Biochemist: We have a nanobody designed against a bacterial PIN domain-containing protein.

The target sequence is: MITAVDTNVLLDVFGADETFGPRSRSALEQSLGEGALVVSDAVWAETVAAFPDHKAATDAFARLGVGYSAPTHEAATRAGMAWRSYRAAGGPRTRVVADFVIGAHALVQADRLLTRDRGFYRRYFTDLTVLDPTA

The starting nanobody is: DVQLVESGGGLVQPGGSLRLSCAASGFIFGIRSMGWFRQAPGKEREFIGSQLVRDGDTFYAVSEKGRFTISRDNSKNTLYLQMNSLRPEDTAVYYCAAVRKTLSGTLTKYWGQGTLVTVSS

The predicted pose of the binder on its target:
Amino acid sequence: MITAVDTNVLLDVFGADETFGPRSRSALEQSLGEGALVVSDAVWAETVAAFPDHKAATDAFARLGVGYSAPTHEAATRAGMAWRSYRAAGGPRTRVVADFVIGAHALVQADRLLTRDRGFYRRYFTDLTVLDPTA
Amino acid sequence: DVQLVESGGGLVQPGGSLRLSCAASGFIFGIRSMGWFRQAPGKEREFIGSQLVRDGDTFYAVSEKGRFTISRDNSKNTLYLQMNSLRPEDTAVYYCAAVRKTLSGTLTKYWGQGTLVTVSS
């Protein structure tokens, strides 16, 4: 099982979130026992931004056992197509291209996506298997 | 259904090499990834690595330090594990696993019966 991980799940754990931290940690541990944990470039960048320096972030990724998985041109193309469809369907303009890269990367280059944002990914990536640590 | 059959296990001396095979047969439609796990006596099952069937992207457990290589022959639906520089602590039953996505979107995991690798000095 190859599990792509969204930023919100990682930050729940690395930031020791009182509400979501235990469930997100449990979901990550179970997913790691079932196979690989991977993140796209977007998730990596967003997570690194939450640390005081990049060494602290890379050490945290290494301790967790998260692999870096760069999006292919196919994943990027699908992200653009999903974003175009989202805007055409009247989706709120609060979403950025990174959200669609995360979904498309998981669809193309992983088995499932672990995220707390299940409603967005299930709605706009209907072929994507979504695991929510709070469900 | 999908059947997974491992082979290539056996007795090997420390520092030696083995190549394990996992042949997938039956209805293989919807298989997205295949991977290797192992279970040493008295320990929990341990992830080694996995590969995406379509693109061949391969992901290894962080604990693997480059001694093991996963490859696949798509024409034979066979996953390989090349193990080099074997150590006594690599003694385990090695399992192949596959993940299928059904038409309804459900993920199903399949396991082989396992093949024993013994590394003995």

How does it sit on the target?

Structural biologist: Every structure and outcome here is computed, not measured. Numbering runs sequentially along each chain and follows no antibody scheme.

In the nanobody's CDR1, R32 hydrogen-bonds to the backbone of target L107 and A110, at the end of a helix, and forms a salt bridge with target D111, to which S33 also hydrogen-bonds. In CDR2, S50, L52 and F59 gather around I2 on a target strand. Binder R54 pairs with target E74 but lies near target R78, and binder D55 is also close to E74.

From CDR3, V99 and L107 rest against target M1 and D111, while K101 and G105 reach target D127 and T129. Framework residues F37, F47 and V62 cover target E34 to A36 and G65.

Biochemist: Start with R32K in CDR1. Does that mutant gain or lose affinity?

Structural biologist: It is predicted to lose affinity, so the start remains our working design. Lysine keeps the charge but has fewer ways to hydrogen-bond around target L107, A110 and D111. The mutant cannot be placed reliably, though, so the cause is uncertain.

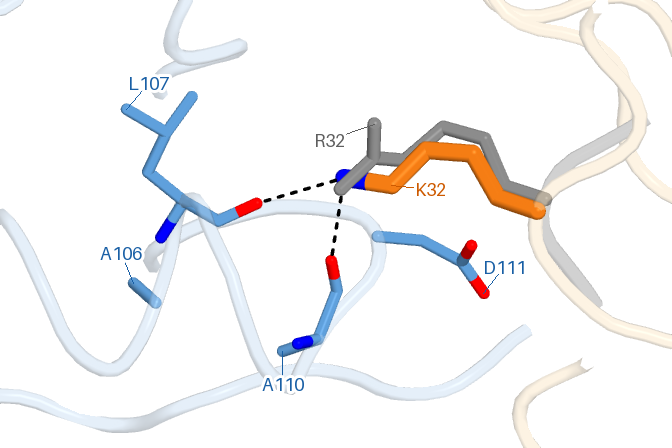
R32K beside target L107, A110 and D111, with the old side chain gray, the new one orange and target residues blue. These views use one predicted model apiece and draw its polar contacts as dashes; the text follows the consensus of the predictions, so the two can differ.

Biochemist: Tighter or looser binding after D55T, in CDR2?

Structural biologist: Much tighter, by prediction, and this becomes the working design. Aspartate puts a negative charge near target E74, whereas neutral threonine just grazes target Q109. With so little new contact, relief of repulsion is the likely explanation.

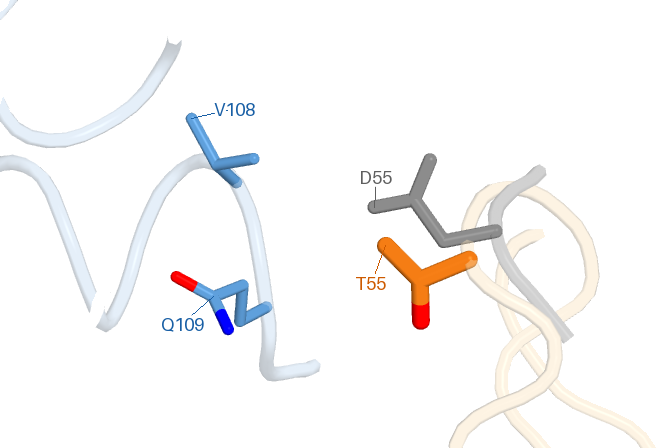
D55T with target V108 and Q109.

Biochemist: True or false: L52D and F59P in CDR2, together with K101S in CDR3, make a weaker binder.

Structural biologist: True, it is predicted to be far weaker, and we keep none of them. Beforehand, L52 and F59 cover target I2 and its neighbours, and K101 bonds to the backbone of target D127. The mutant has no dependable placement. Burying a charge, replacing a ring with proline and shortening the lysine could each hurt, but their effects cannot be separated.

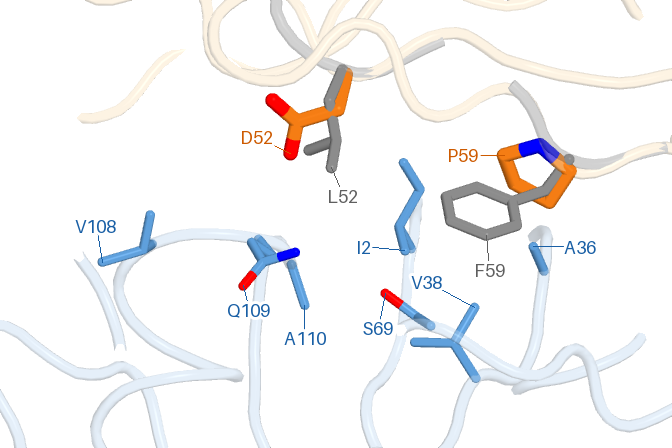
F59P and L52D laid onto the earlier design's pose, near target I2, V38, S69 and Q109.

Biochemist: Is L52I on its own a favourable change?

Structural biologist: Yes, the prediction is favourable, and it is carried forward. Isoleucine meets target I2, Q109 and A110 just as leucine does, while binder S33 loses touch with target I2, and binder F59 with target A36. The different branching may fit better, but the contacts alone do not explain the gain.

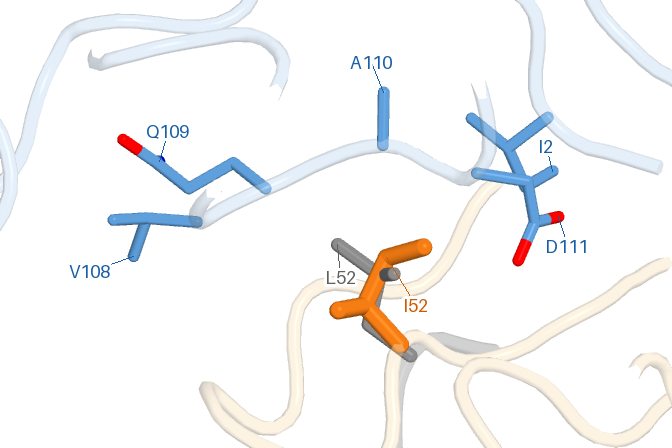
L52I among target I2, Q109 and A110.

Biochemist: What does R32F do to binding?

Structural biologist: It severely impairs predicted binding, so arginine stays. Arginine bonds to the backbone of target L107 and A110 and leans on D111. The mutant's position is uncertain, but a phenyl ring cannot donate those hydrogen bonds and probably suits this polar site poorly.

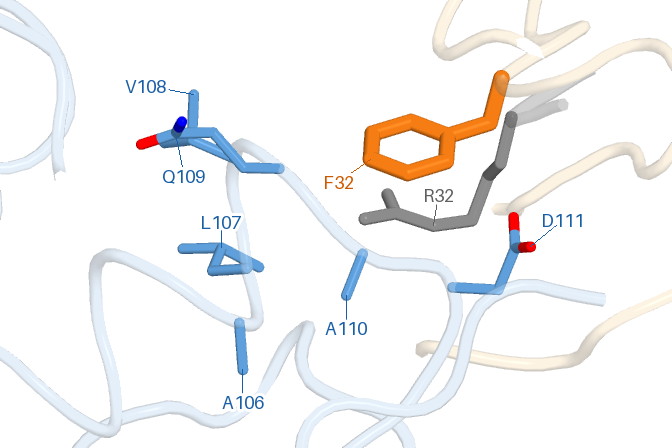
R32F beside the target stretch from A106 to D111.

Biochemist: Should I worry about R32K in the current working design?

Structural biologist: No, here it seems to leave modelled binding about the same, and the working design is unchanged. Lysine keeps the bond to target L107 and the contact with D111, though not the bond to A110. Its effect apparently depends on the rest of the binder, which now has T55 and I52.

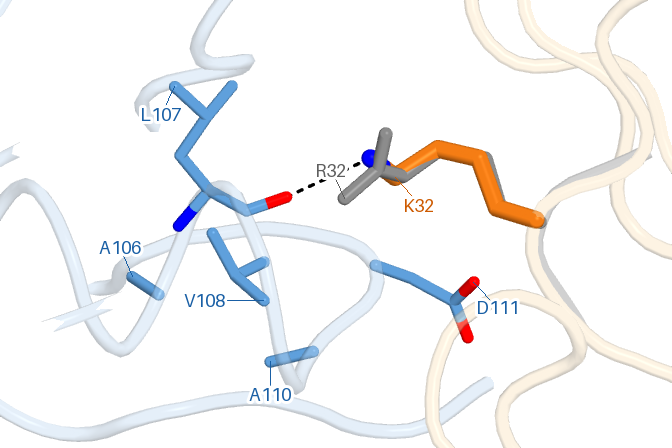
R32K with target L107, V108, A110 and D111.

Biochemist: Does F59Y, in CDR2, gain or lose affinity?

Structural biologist: It gains predicted affinity and joins the working design. The ring still lies against target I2, V38 and S69, and the added hydroxyl hydrogen-bonds to S69 and the backbone of Q109. Binder D57 also comes into contact with Q109. Tyrosine seems to suit a greasy patch with polar partners at its rim.

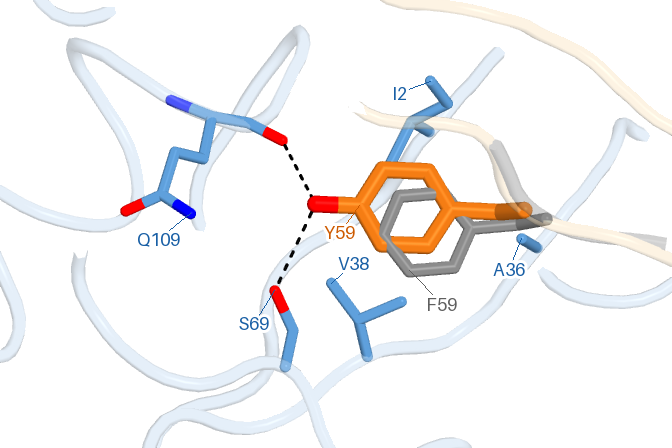
F59Y with target I2, V38, S69 and Q109.

Biochemist: Tighter or looser with I28T and R32K in CDR1, plus G105A in CDR3?

Structural biologist: Tighter in the prediction, and all three are kept. Neither residue at binder position 28 makes lasting contact. K32 retains arginine's bonds to the backbone of target L107 and A110 and also rests on D111. Where glycine only brushes target T129, A105 bonds to it through its backbone and sits against target D127. Binder T55 also meets target V108. The alanine is a plausible contributor, but no mutant isolates it.

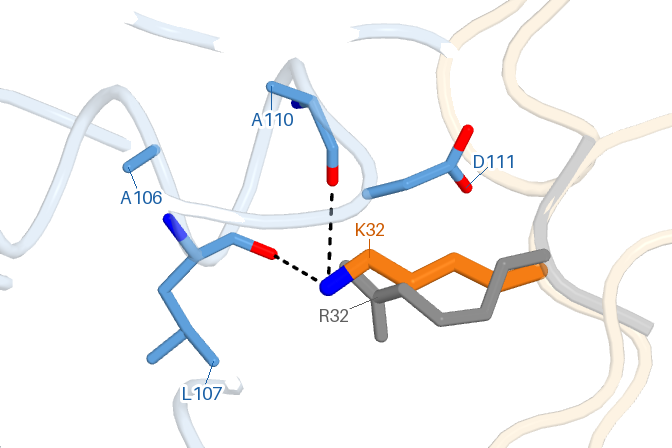
R32K near target A106, L107, A110 and D111.

Biochemist: True or false: Y59M weakens binding.

Structural biologist: True, computed binding becomes far weaker, so tyrosine stays. Methionine reaches target I2 and V38 but gives up S69 and the bond to the Q109 backbone. Binder T55 and D57 also lose their packing against target V108 and Q109. A hydrophobic side chain alone appears insufficient.

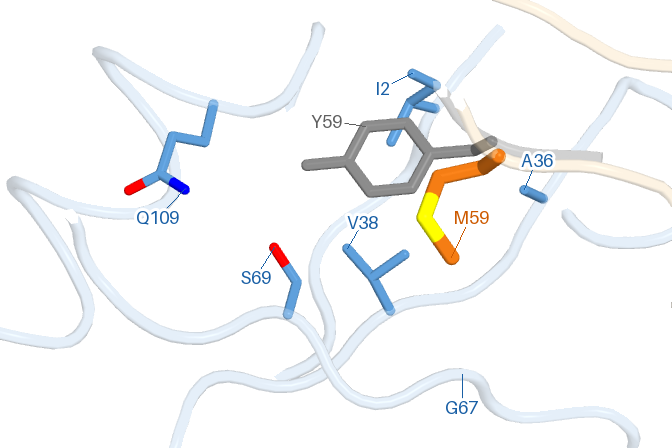
Y59M with target I2, V38, S69 and Q109.

Biochemist: Is it favourable to combine T28I in CDR1 with D57E and Y59F in CDR2?

Structural biologist: No, the prediction is unfavourable, and we set that mutant aside. Position 28 still has no stable contact. E57 keeps a hydrogen bond to target Q109 and adds one to S69, but F59 lacks the hydroxyl's bonds, and binder T55 leaves target V108. Losing the hydroxyl fits the earlier F59Y result, although the other mutations may contribute.

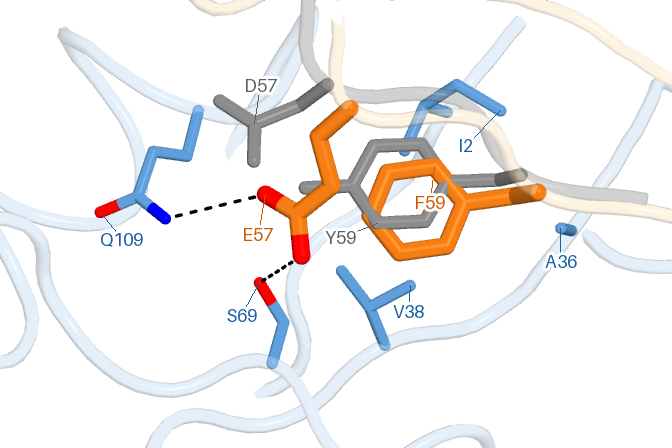
Y59F and D57E near target I2, V38, S69 and Q109.

Biochemist: What does V99I, in CDR3, do?

Structural biologist: It leaves predicted binding essentially unchanged, and we keep valine. Valine touches target M1 and D111, and isoleucine only D111. The extra carbon seems to be tolerated without adding anything.

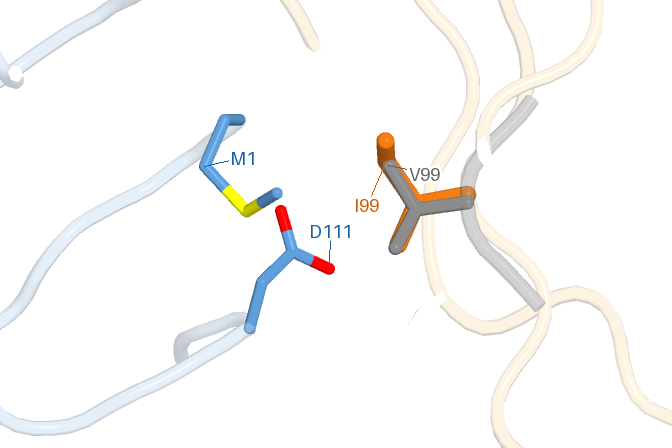
V99I beside target M1 and D111.

Biochemist: Is T55N, in CDR2, any cause for worry?

Structural biologist: Yes, binding is predicted to worsen, so threonine remains. It nestles against target V108, whereas asparagine only skims T72, V108 and Q109. Binder R54 picks up contact with V108, but D57 loses its packing against Q109. Threonine's methyl group may suit the target valine better than a polar amide does.

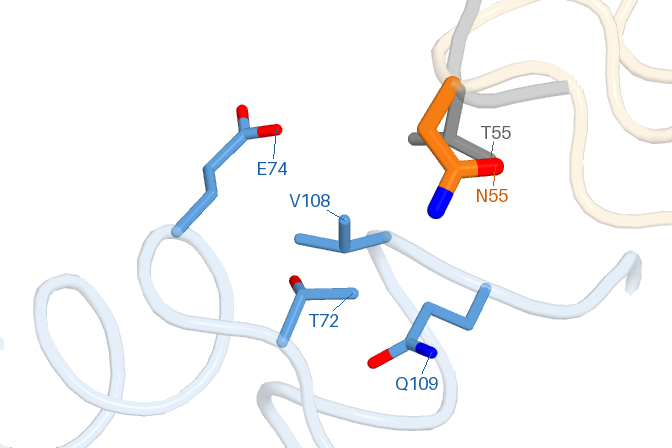
T55N with target T72, E74, V108 and Q109.

Biochemist: Does K109E, in the binder's CDR3, gain or lose affinity?

Structural biologist: Neither; predicted affinity is roughly conserved, and lysine stays. Both side chains lie against target M1, which suggests that this contact depends little on charge.

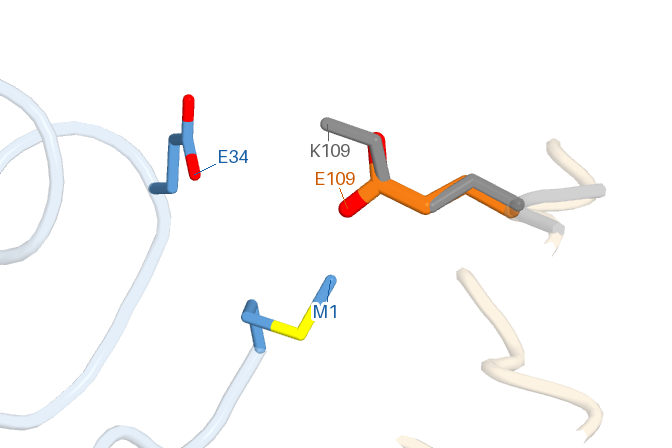
K109E near target M1 and E34.

Biochemist: Tighter or looser after Y59L?

Structural biologist: Far looser, as modelled, so it is dropped. Like methionine, leucine keeps target I2 and V38 but loses S69 and the bond to the Q109 backbone. Binder T55 and D57 let go of target V108 and Q109, and a new contact between binder F37 and target G35 apparently cannot compensate.

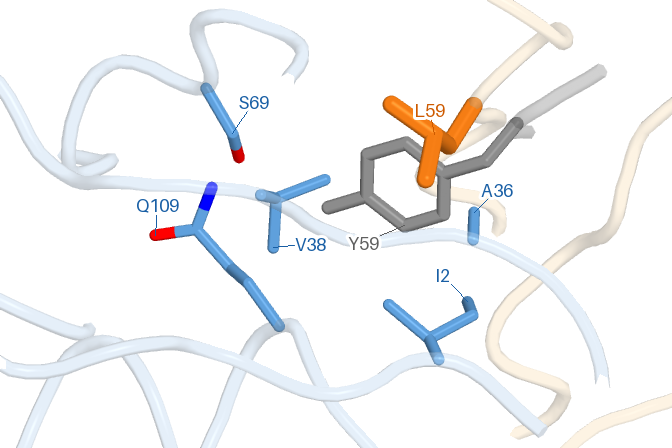
Y59L with target I2, V38, S69 and Q109.

Biochemist: True or false: S33T, in CDR1, makes a weaker binder.

Structural biologist: True, it is expected to be much weaker, and serine stays. Threonine keeps the hydrogen bond to target D111 and also presses against it, while binder T55 and D57 lose their packing against target V108 and Q109. The added methyl may nudge the binder out of position, but the local contacts do not explain so large a loss.

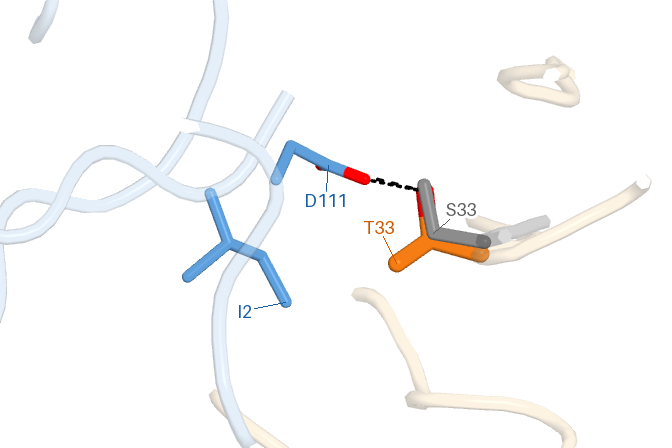
S33T beside target I2 and D111.

Biochemist: Would S33R be favourable?

Structural biologist: No, it is strongly unfavourable in the prediction and is not kept. Serine's partner, target D111, might seem a natural match for arginine, yet no trustworthy bound arrangement emerges. Taken with the threonine result, this suggests there is little room here.

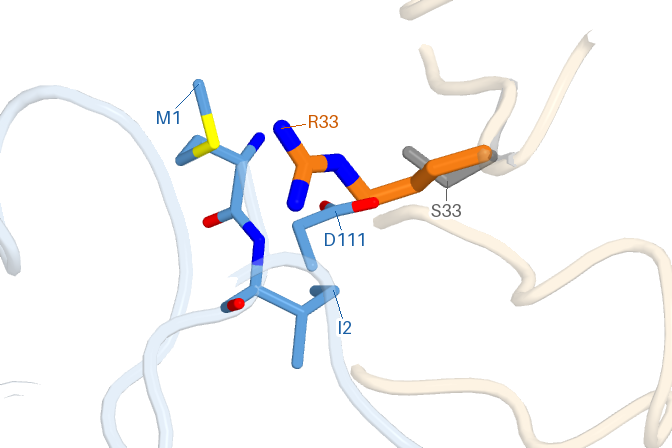
S33R laid onto the earlier design's pose, with target M1, I2 and D111.

Biochemist: What do K32M and S33T in CDR1 do together with T55E in CDR2?

Structural biologist: They greatly impair predicted binding, and the working design stands. Methionine loses lysine's bonds to the backbone of target L107 and A110 and hardly reaches that site. T33 again bonds to and presses on target D111, while E55 touches target Q109 as well as V108. Binder I52, D57 and L107 lose packing against target A110, Q109 and R112, respectively. S33T alone carries a large predicted cost, so the share of the other mutations is unclear.

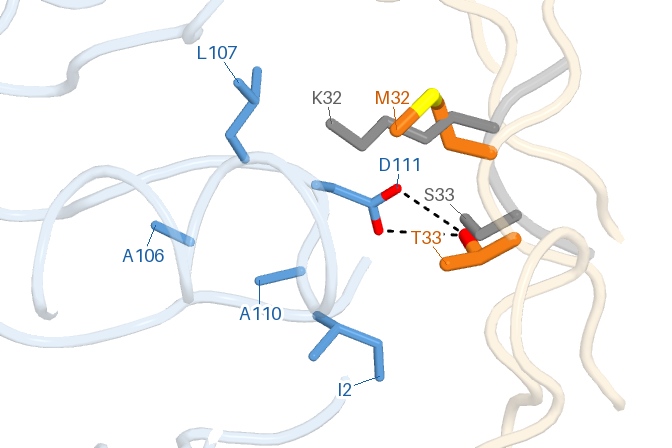
K32M and S33T with target I2, L107, A110 and D111.

Biochemist: Which design comes out best overall?

Structural biologist: The one carrying I28T, R32K, L52I, D55T, F59Y and G105A. It is predicted to bind far better than the start, and its interface is modelled with confidence.

Its sequence is: DVQLVESGGGLVQPGGSLRLSCAASGFTFGIKSMGWFRQAPGKEREFIGSQIVRTGDTYYAVSEKGRFTISRDNSKNTLYLQMNSLRPEDTAVYYCAAVRKTLSATLTKYWGQGTLVTVSS

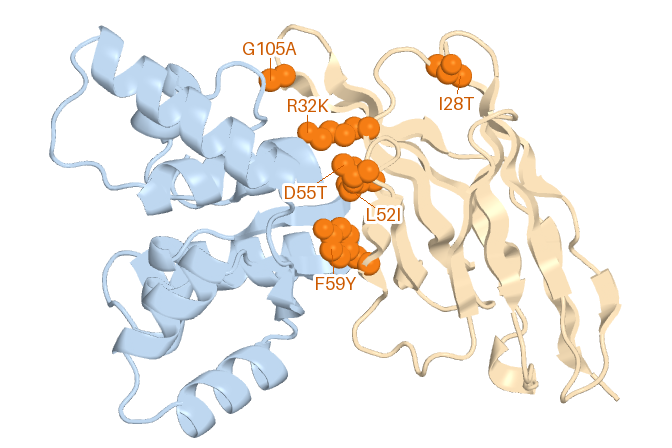
The whole final complex, with the target pale blue, the binder pale orange and the side chains that differ from the start as orange spheres.

Biochemist: So what does this target want from a binder?

Structural biologist: The predictions favour a CDR2 that covers target I2 and engages the helix end at V108 and Q109. That means isoleucine at binder position 52, neutral threonine at 55, and tyrosine at 59, whose ring covers the hydrophobic patch while its hydroxyl bonds to the rim. In CDR1 they favour a small serine at 33 facing target D111, and a positive hydrogen-bond donor at 32, either arginine or, in a suitable background, lysine. CDR3 lies along target M1, D111, D127 and T129 with alanine at binder position 105, and tolerates isoleucine at 99 or glutamate at 109.

They argue against hydrophobic residues at 32, larger side chains at 33, aspartate or asparagine at 55, and giving up the aromatic ring at 59.